The target was a helix-turn-helix domain-containing protein from Cyanobacteriota.

Target sequence: MSNIRRITTRERHLILLYSNWDFSMTPTQFYAKWAVSYELIALICSRSDSTVRGWFRNGSNRRYPTHNDLLHLALMDFLLEHFEEIPEQVLHWLHLKHLE

Starting minibinder sequence: SRLEEQIMILQRALGAIANAMEDLVEEIAEAEEAGDEERAREARDQLERLSNMYKIFDAWKMMTMEELEEEEARARRHH

Backbone model:
């Protein structure tokens, strides 16, 4: 225990960045955080409403998201968390300004 | 710095997107081989969405790098 190396603030930050390695967020986490409809979750993941409703069922009728579904939710979460920080030039460059 | 942290996070996201796009290319091929048109269509839609997200995140990273370079240049002029 006494041999644990003290790490710098920068090193600690790198460890925290590494811990976000997979960019993954479950439908339950996303729903609890953003309180959006299952229809919007389906749009984010490019899945049917039926598939998404299956993610929230119990028992044998339950369906499970793929890693791509979890990634789409994590990417949307990142955009929503940092919406005010997205450069206007990035939005114009990609012709996304009408989606504001 | 905050800008350096943002660049690292954006780079990590780009790596994750690229890996997922590779997996989707394989998924599309498997679904087409199986004659599963619904599965193939969904995978193609997901691939297109990730391609668009890649462009957004890449552009965001490039602009953050330009901002960092400007800050470093200003610091040198005030030295």
């Amino acid at each position: 225990m006494s041999n644990i190396r003290r790490i710098t603030t920068r090193e600690r930050h790198l460890i925290l960045l590494y811990s976000n390695w997979d960019f993954s967020m479950t439908p339950t986490q996303f729903y609890a955080k953003w309180a959006v409809s299952y229809e919007l979750i389906a749009l984010i993941c490019s899945r049917s409403d039926s598939t998404v409703r299956g993610w929230f069922r119990n028992g044998s009728n339950r369906r499970y998201p793929t890693h791509n579904d979890l990634l789409h939710l994590a990417l949307m979460d990142f955009l929503l968390e940092h919406f005010e920080e997205i450069p206007e030039q990035v939005l114009h460059w990609l012709h996304l300004k009408h989606l504001e | 710095s905050r800008l350096e942290e943002q660049i690292m996070i954006l780079q990590r996201a780009l790596g994750a997107i690229a890996n997922a796009m590779e997996d989707l290319v394989e998924e599309i091929a498997e679904a087409e081989e199986a004659g599963d048109e619904e599965r193939a269509r969904e995978a193609r839609d997901q691939l297109e969405r990730l391609s668009n997200m890649y462009k957004i995140f890449d552009a965001w990273k490039m602009m953050t790098m330009e901002e960092l370079e400007e800050e470093e240049a200003r610091a040198r002029r005030h030295h």

All structures and binding outcomes here were predicted by computer, and none was measured.

## Mutant 1: L24K, R49I

Binder L24, on helix 1, had rested against target N68. Binder R49, on helix 2, had hydrogen-bonded to target S46 and the backbone of L43 and I44, while lying against H72. With both substitutions, predicted affinity decreased, and the starting design remained the parent sequence. The mutant could not be placed reliably. An isoleucine side chain cannot make arginine's hydrogen bonds, a plausible cost, though L24K may also have contributed.

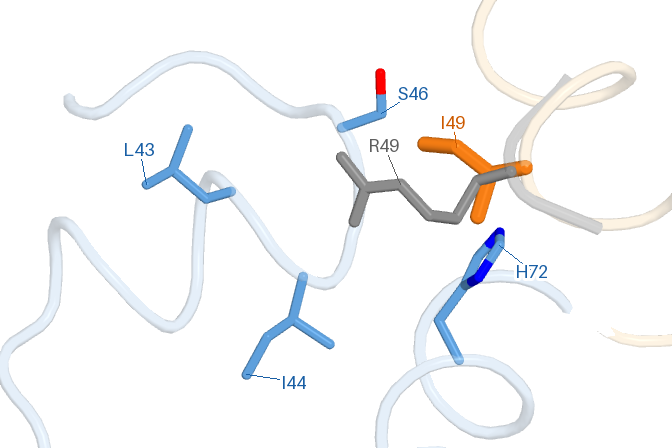
R49I beside target L43, I44, S46 and H72, with the old side chain gray, the new one orange and target residues blue. Dashes in these pictures mark polar contacts in a single prediction; the text follows the consensus of the predictions, so the two can differ.

## Mutant 2: I9G, A20D

On binder helix 1, I9 had contacted target L17, F23 and F78, while A20 had only grazed target N68 and L71. Predicted binding was much stronger, and both substitutions were kept. D20 hydrogen-bonded to target H67 and lay against L71, whereas G9 made little contact. Elsewhere, binder A16 met target F23 and binder Q46 bonded to target N68 and H72, while binder R12, L24 and E42 lost contacts. The helices seemed to have resettled, perhaps through reduced bulk at position 9, the new polar contact, or both.

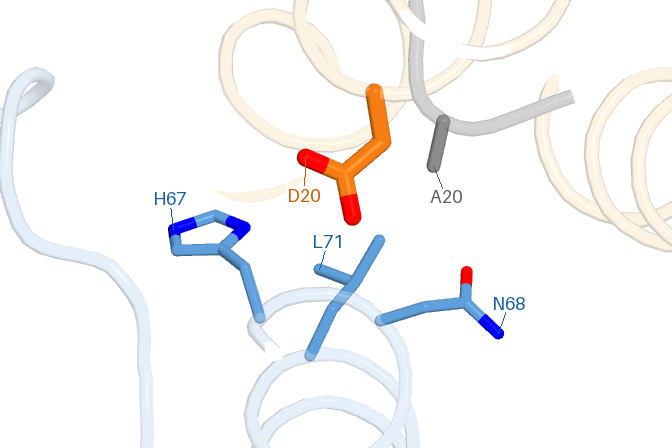
A20D with target H67, N68 and L71.

## Mutant 3: F57W

Binder F57, on helix 2, had sat against a hydrophobic patch formed by target L75, F78 and L79. Tryptophan was computed to be highly unfavorable and was dropped. No dependable bound structure emerged, but the larger indole ring probably did not fit the space that phenylalanine occupied.

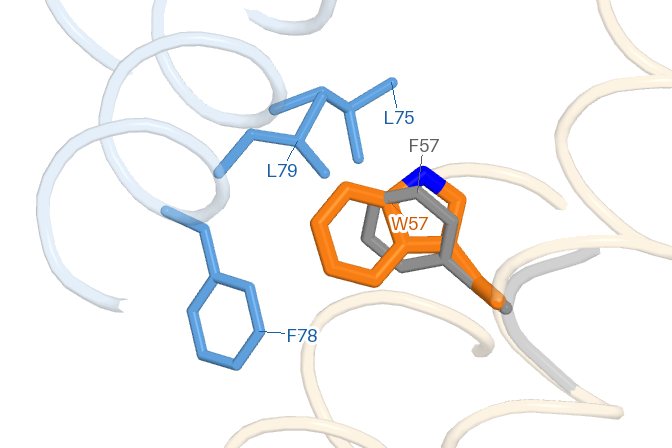
F57W laid onto the parent's pose, with target L75, F78 and L79.

## Mutant 4: D20L, I56E

Binder D20 had bonded to target H67 and touched L71, and binder I56, on helix 2, had leaned on target W93 and L94. The modelled interface deteriorated sharply, so the parent sequence stood. The binder's placement was uncertain. Leucine removed a hydrogen-bonding group and glutamate brought charge to a nonpolar contact, and either could have been responsible.

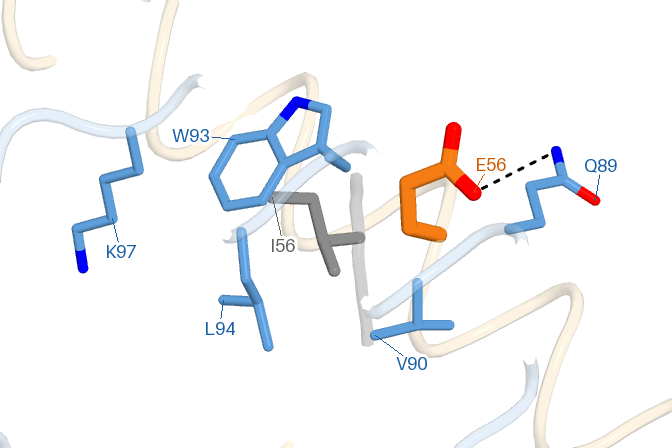
I56E with target V90, W93, L94 and K97.

## Mutant 5: F57P

Proline replaced the binder ring that had contacted target L75, F78 and L79. Predicted affinity decreased greatly, and F57 stayed. The model found no convincing arrangement of the complex. Proline lacks a backbone amide hydrogen, so it likely disturbed helix 2 as well as removing the aromatic surface.

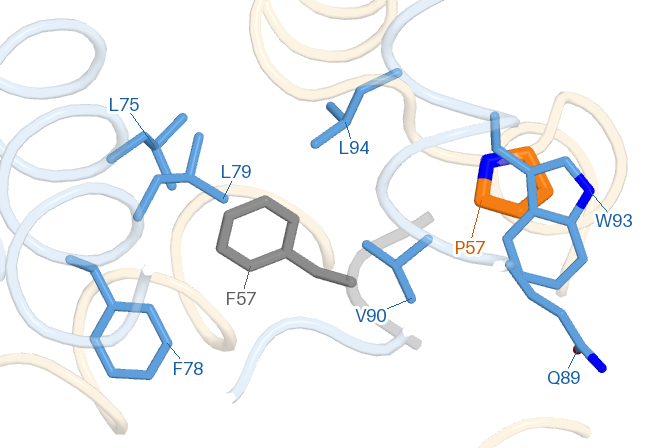
F57P laid onto the parent's pose, with target residues including L75, F78 and L79.

## Mutant 6: G9S, A13G, A59L

On binder helix 1, G9 had brushed target F23 and F78, and A13 had rested on F23. Binder A59, on helix 2, had touched target W93. Predicted binding was much weaker, and the set was discarded. S9 reached target F78, G13 nearly lost target F23, and L59 met target Q89 and V90. Binder F57 also lost target L79. Glycine may have loosened both helix 1 and its contact with the target, but the three effects were not separated.

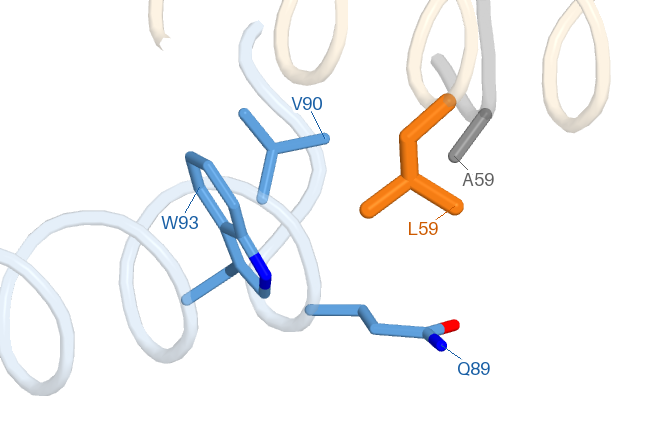
A59L with target Q89, V90 and W93.

## Mutant 7: A13I, R49M

Binder A13 had contacted target F23, while binder R49 had bonded to the backbone of target I44 and touched H72. The pair was computed to be strongly unfavorable and was not kept. I13 reached target F23, L75 and F78, and M49 retained target H72 without the backbone bond. The added hydrophobic contacts did not explain the result; crowding at position 13 or the missing bond may have outweighed them.

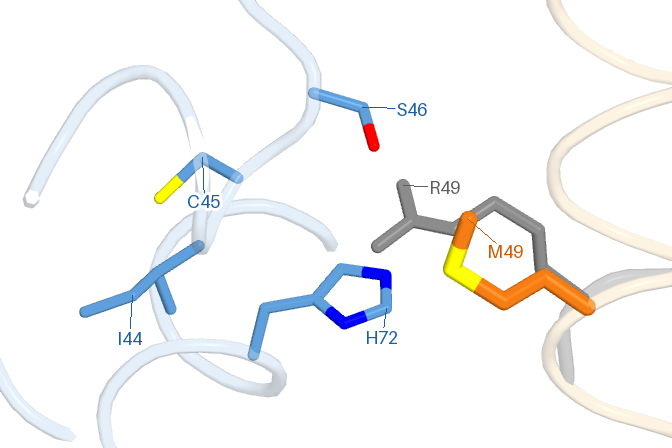
R49M with target I44, C45, S46 and H72.

## Mutant 8: I56W

Binder I56 had lain against target W93 and L94. With tryptophan there, predicted affinity decreased steeply, leaving the parent sequence unchanged. New contacts could not be assigned with confidence. Since tryptophan is also hydrophobic, its size or shape was the likelier problem.

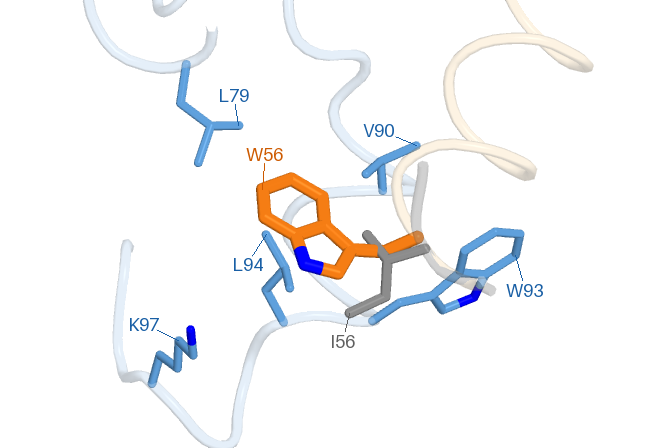
I56W with target L79, V90, W93, L94 and K97.

## Mutant 9: Q46E

Binder Q46, on helix 2, had hydrogen-bonded to target N68 and H72. The modelled interface improved, and E46 entered the parent sequence. Glutamate kept both bonds and fitted more closely against both residues, possibly because a carboxylate is a stronger acceptor than an amide of similar shape. Binder R49 lost its contacts with target I44 and H72, suggesting that these were dispensable here and that A13I had been the greater burden in mutant 7.

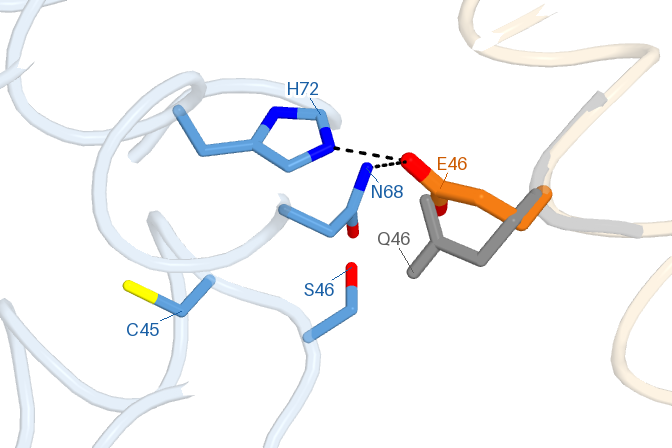
Q46E with target C45, S46, N68 and H72.

## Mutant 10: A59L

Binder A59, which had touched target W93, was now substituted alone. Predicted binding was essentially unchanged, and the parent sequence kept alanine. L59 contacted target Q89, V90 and W93, and binder M63 gained target Q89, with no evident benefit. This tolerance pointed toward G9S or A13G as the cause of the loss in mutant 6.

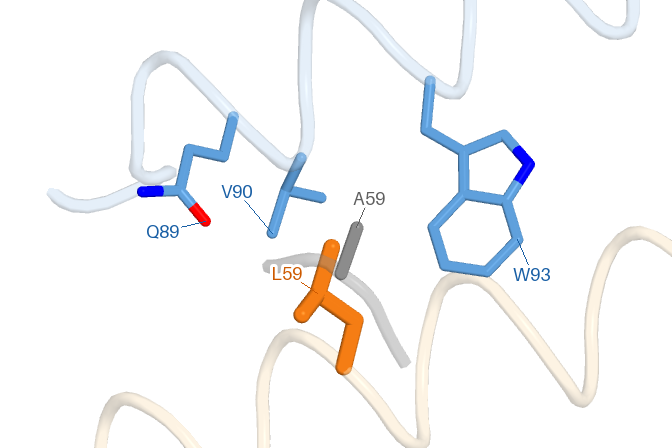
A59L beside target Q89, V90 and W93.

## Mutant 11: E46L, I56V, M63S

Along binder helix 2, E46 had bonded to target N68 and H72, I56 had contacted target W93 and L94, and M63 had rested on target P87. Predicted affinity decreased substantially, and none of the substitutions was retained. The complex had no reliable geometry. Losing a polar anchor while shortening two hydrophobic side chains probably weakened the helix's hold, although each share was unknown.

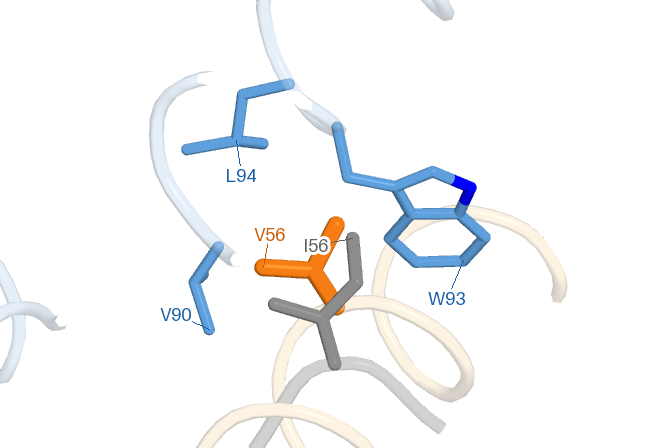
I56V with target V90, W93 and L94.

## Mutant 12: R12G

Binder R12, on helix 1, had only skimmed target L16, S19 and F23. Predicted affinity stayed about level, and arginine was retained. G12 kept a faint contact with target F23. The long side chain had apparently contributed little to this interface.

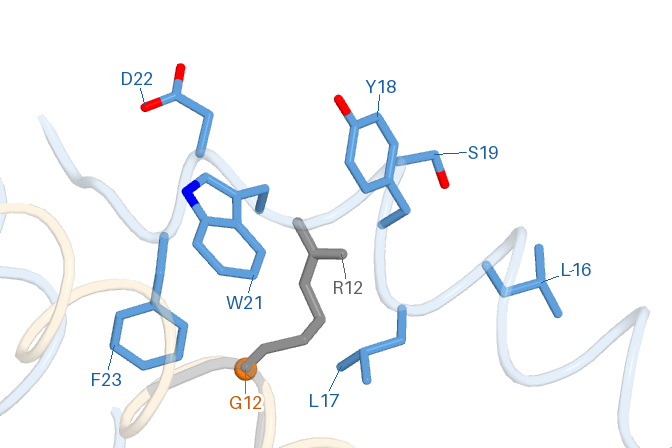
R12G with target residues including L16, S19 and F23.

## Mutant 13: A16I

Binder A16, on helix 1, had sat against target F23. The modelled interface deteriorated severely, and the substitution was set aside. No trustworthy placement was obtained. Alanine's methyl group probably occupied a tight gap where a branched isoleucine would hold the helix away from the target.

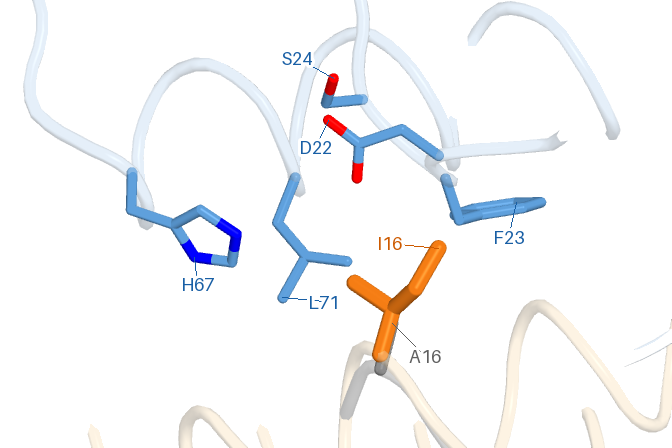
A16I laid onto the parent's pose, with target D22, F23, S24, H67 and L71.

## Mutant 14: D23M

Binder D23, on helix 1, had made no consistent contact with the target. Predicted binding was stronger with methionine, which was carried forward. M23 settled against target H13, L16, L17 and H67. Binder N19 gained a hydrogen bond to target N20, and binder E22 met target L16 as binder M8 left it. A flexible nonpolar side chain likely suited these leucines and histidine rings better than a short, charged one.

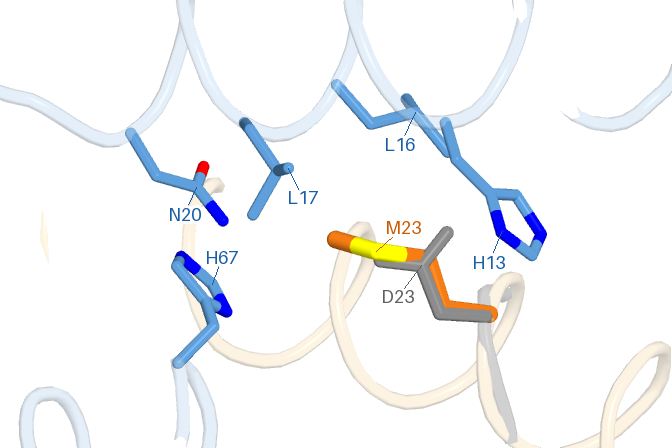
D23M with target H13, L16, L17, N20 and H67, the old binder laid onto the new pose.

## Mutant 15: Q6L, D20S, A59L

Binder Q6, early in helix 1, had touched target H82. Binder D20 had bonded to target H67 and contacted L71, and binder A59 had met target W93. Predicted affinity increased, and all three substitutions joined the parent sequence. L6 added target F78, S20 hydrogen-bonded to target N20 and N68, and L59 spanned target Q89, V90 and W93. Binder E46 lost its bond to target N68. Because A59L alone had been neutral, the gain more plausibly came from leucine covering an aromatic ring, serine's new bonds, or both.

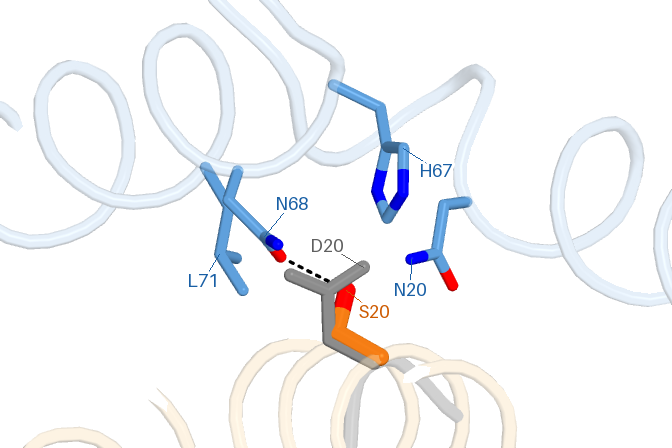
D20S with target N20, H67, N68 and L71.

## Mutant 16: L6N, N19Q, W60M

Binder L6 had contacted target F78 and H82, and binder N19 had touched target L16 and bonded to N20. On helix 2, binder W60 had nestled among target F78, L79, H82, I86, P87 and V90. The combination was computed to be very unfavorable and was rejected. N6 bonded to target H82 but left F78, Q19 kept only target L16, and M60 touched target L79, F83 and P87. Binder positions 16, 19 and 20 all lost their bonds to target N20, and binder R2 lost its salt bridge to target E85. Both the reduced hydrophobic cover and the broken polar network could have mattered.

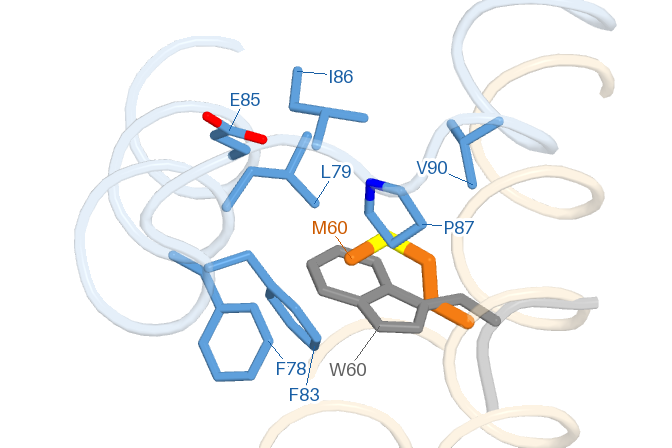
W60M with target residues including F78, L79, F83, I86 and P87.

## Mutant 17: G9S, A13G, L50Y

Binder G9 had lightly touched target F23 and F78, and binder A13 had rested on target F23. Binder L50, on helix 2, had contacted target L71. Predicted binding was weaker, so the parent sequence was retained. Y50 bonded to target N68 and lay against N68, L71 and H72, while binder S20 lost its own bond to N68. As in mutant 6, S9 reached target F78 and G13 withdrew from target F23. That shared pair was a likely cost, leaving tyrosine's own effect unresolved.

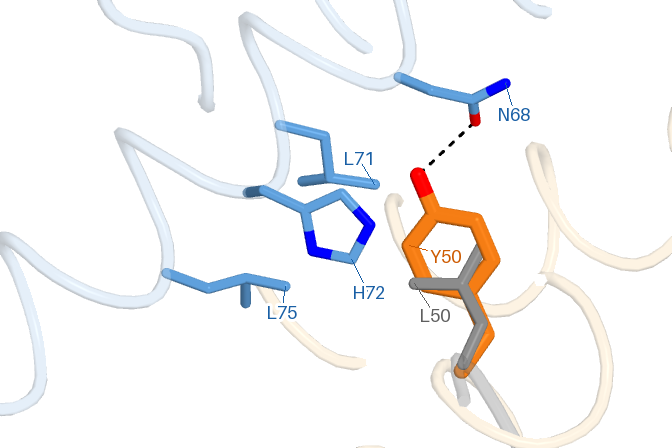
L50Y with target N68, L71, H72 and L75.

## Mutant 18: F57R

Binder F57 had remained against target L75, F78 and L79. Arginine made predicted binding far weaker and was not adopted. The mutant's position on the target was unresolved, but burying a charge in this nonpolar patch would probably be costly. Together with F57W and F57P, this suggested a site sensitive to both shape and chemistry.

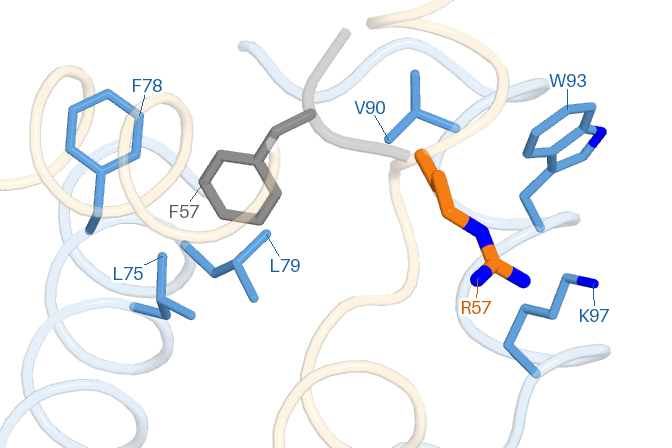
F57R laid onto the parent's pose, with target residues including L75, F78 and L79.

## Final sequence and target preferences

Mutant 15 was the best design overall, with much stronger predicted binding than the start. It differed from the starting sequence by Q6L, I9G, A20S, D23M, Q46E and A59L.

Final sequence: SRLEELIMGLQRALGAIANSMEMLVEEIAEAEEAGDEERAREARDELERLSNMYKIFDLWKMMTMEELEEEEARARRHH

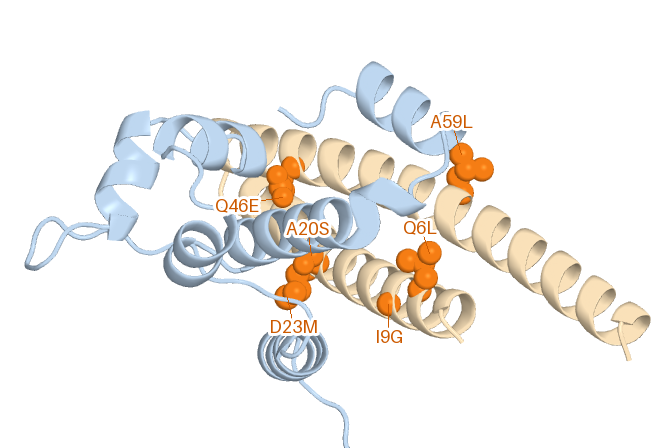
The whole final complex, with the target pale blue, the binder pale orange and side chains that differ from the start as orange spheres.

The predictions favored a closely fitted hydrophobic face on binder helix 2: phenylalanine at 57 against target L75, F78 and L79, isoleucine at 56 against target W93 and L94, and probably tryptophan at 60 between target F78 and V90. On helix 1, they favored alanines at 13 and 16 over target F23, and methionine at 23 against target H13, L16, L17 and H67. Leucine at 6 and glycine at 9 belonged to favorable combinations but were never tested alone.

Around target N20, N68 and H72, the predictions favored hydrogen-bonding partners: glutamate at binder position 46 and, less certainly, asparagine at 19 and a small polar residue at 20. Binder positions 12 and 59 tolerated the single substitutions tried.

The predictions argued against extra bulk at binder positions 16, 56 and 57, and against proline or arginine at 57. Combined substitutions also cast doubt on charge at 56 and on either shrinking or enlarging A13. Extra contacts alone did not ensure higher predicted affinity, which appeared to depend on each side chain matching the space and polarity of its site.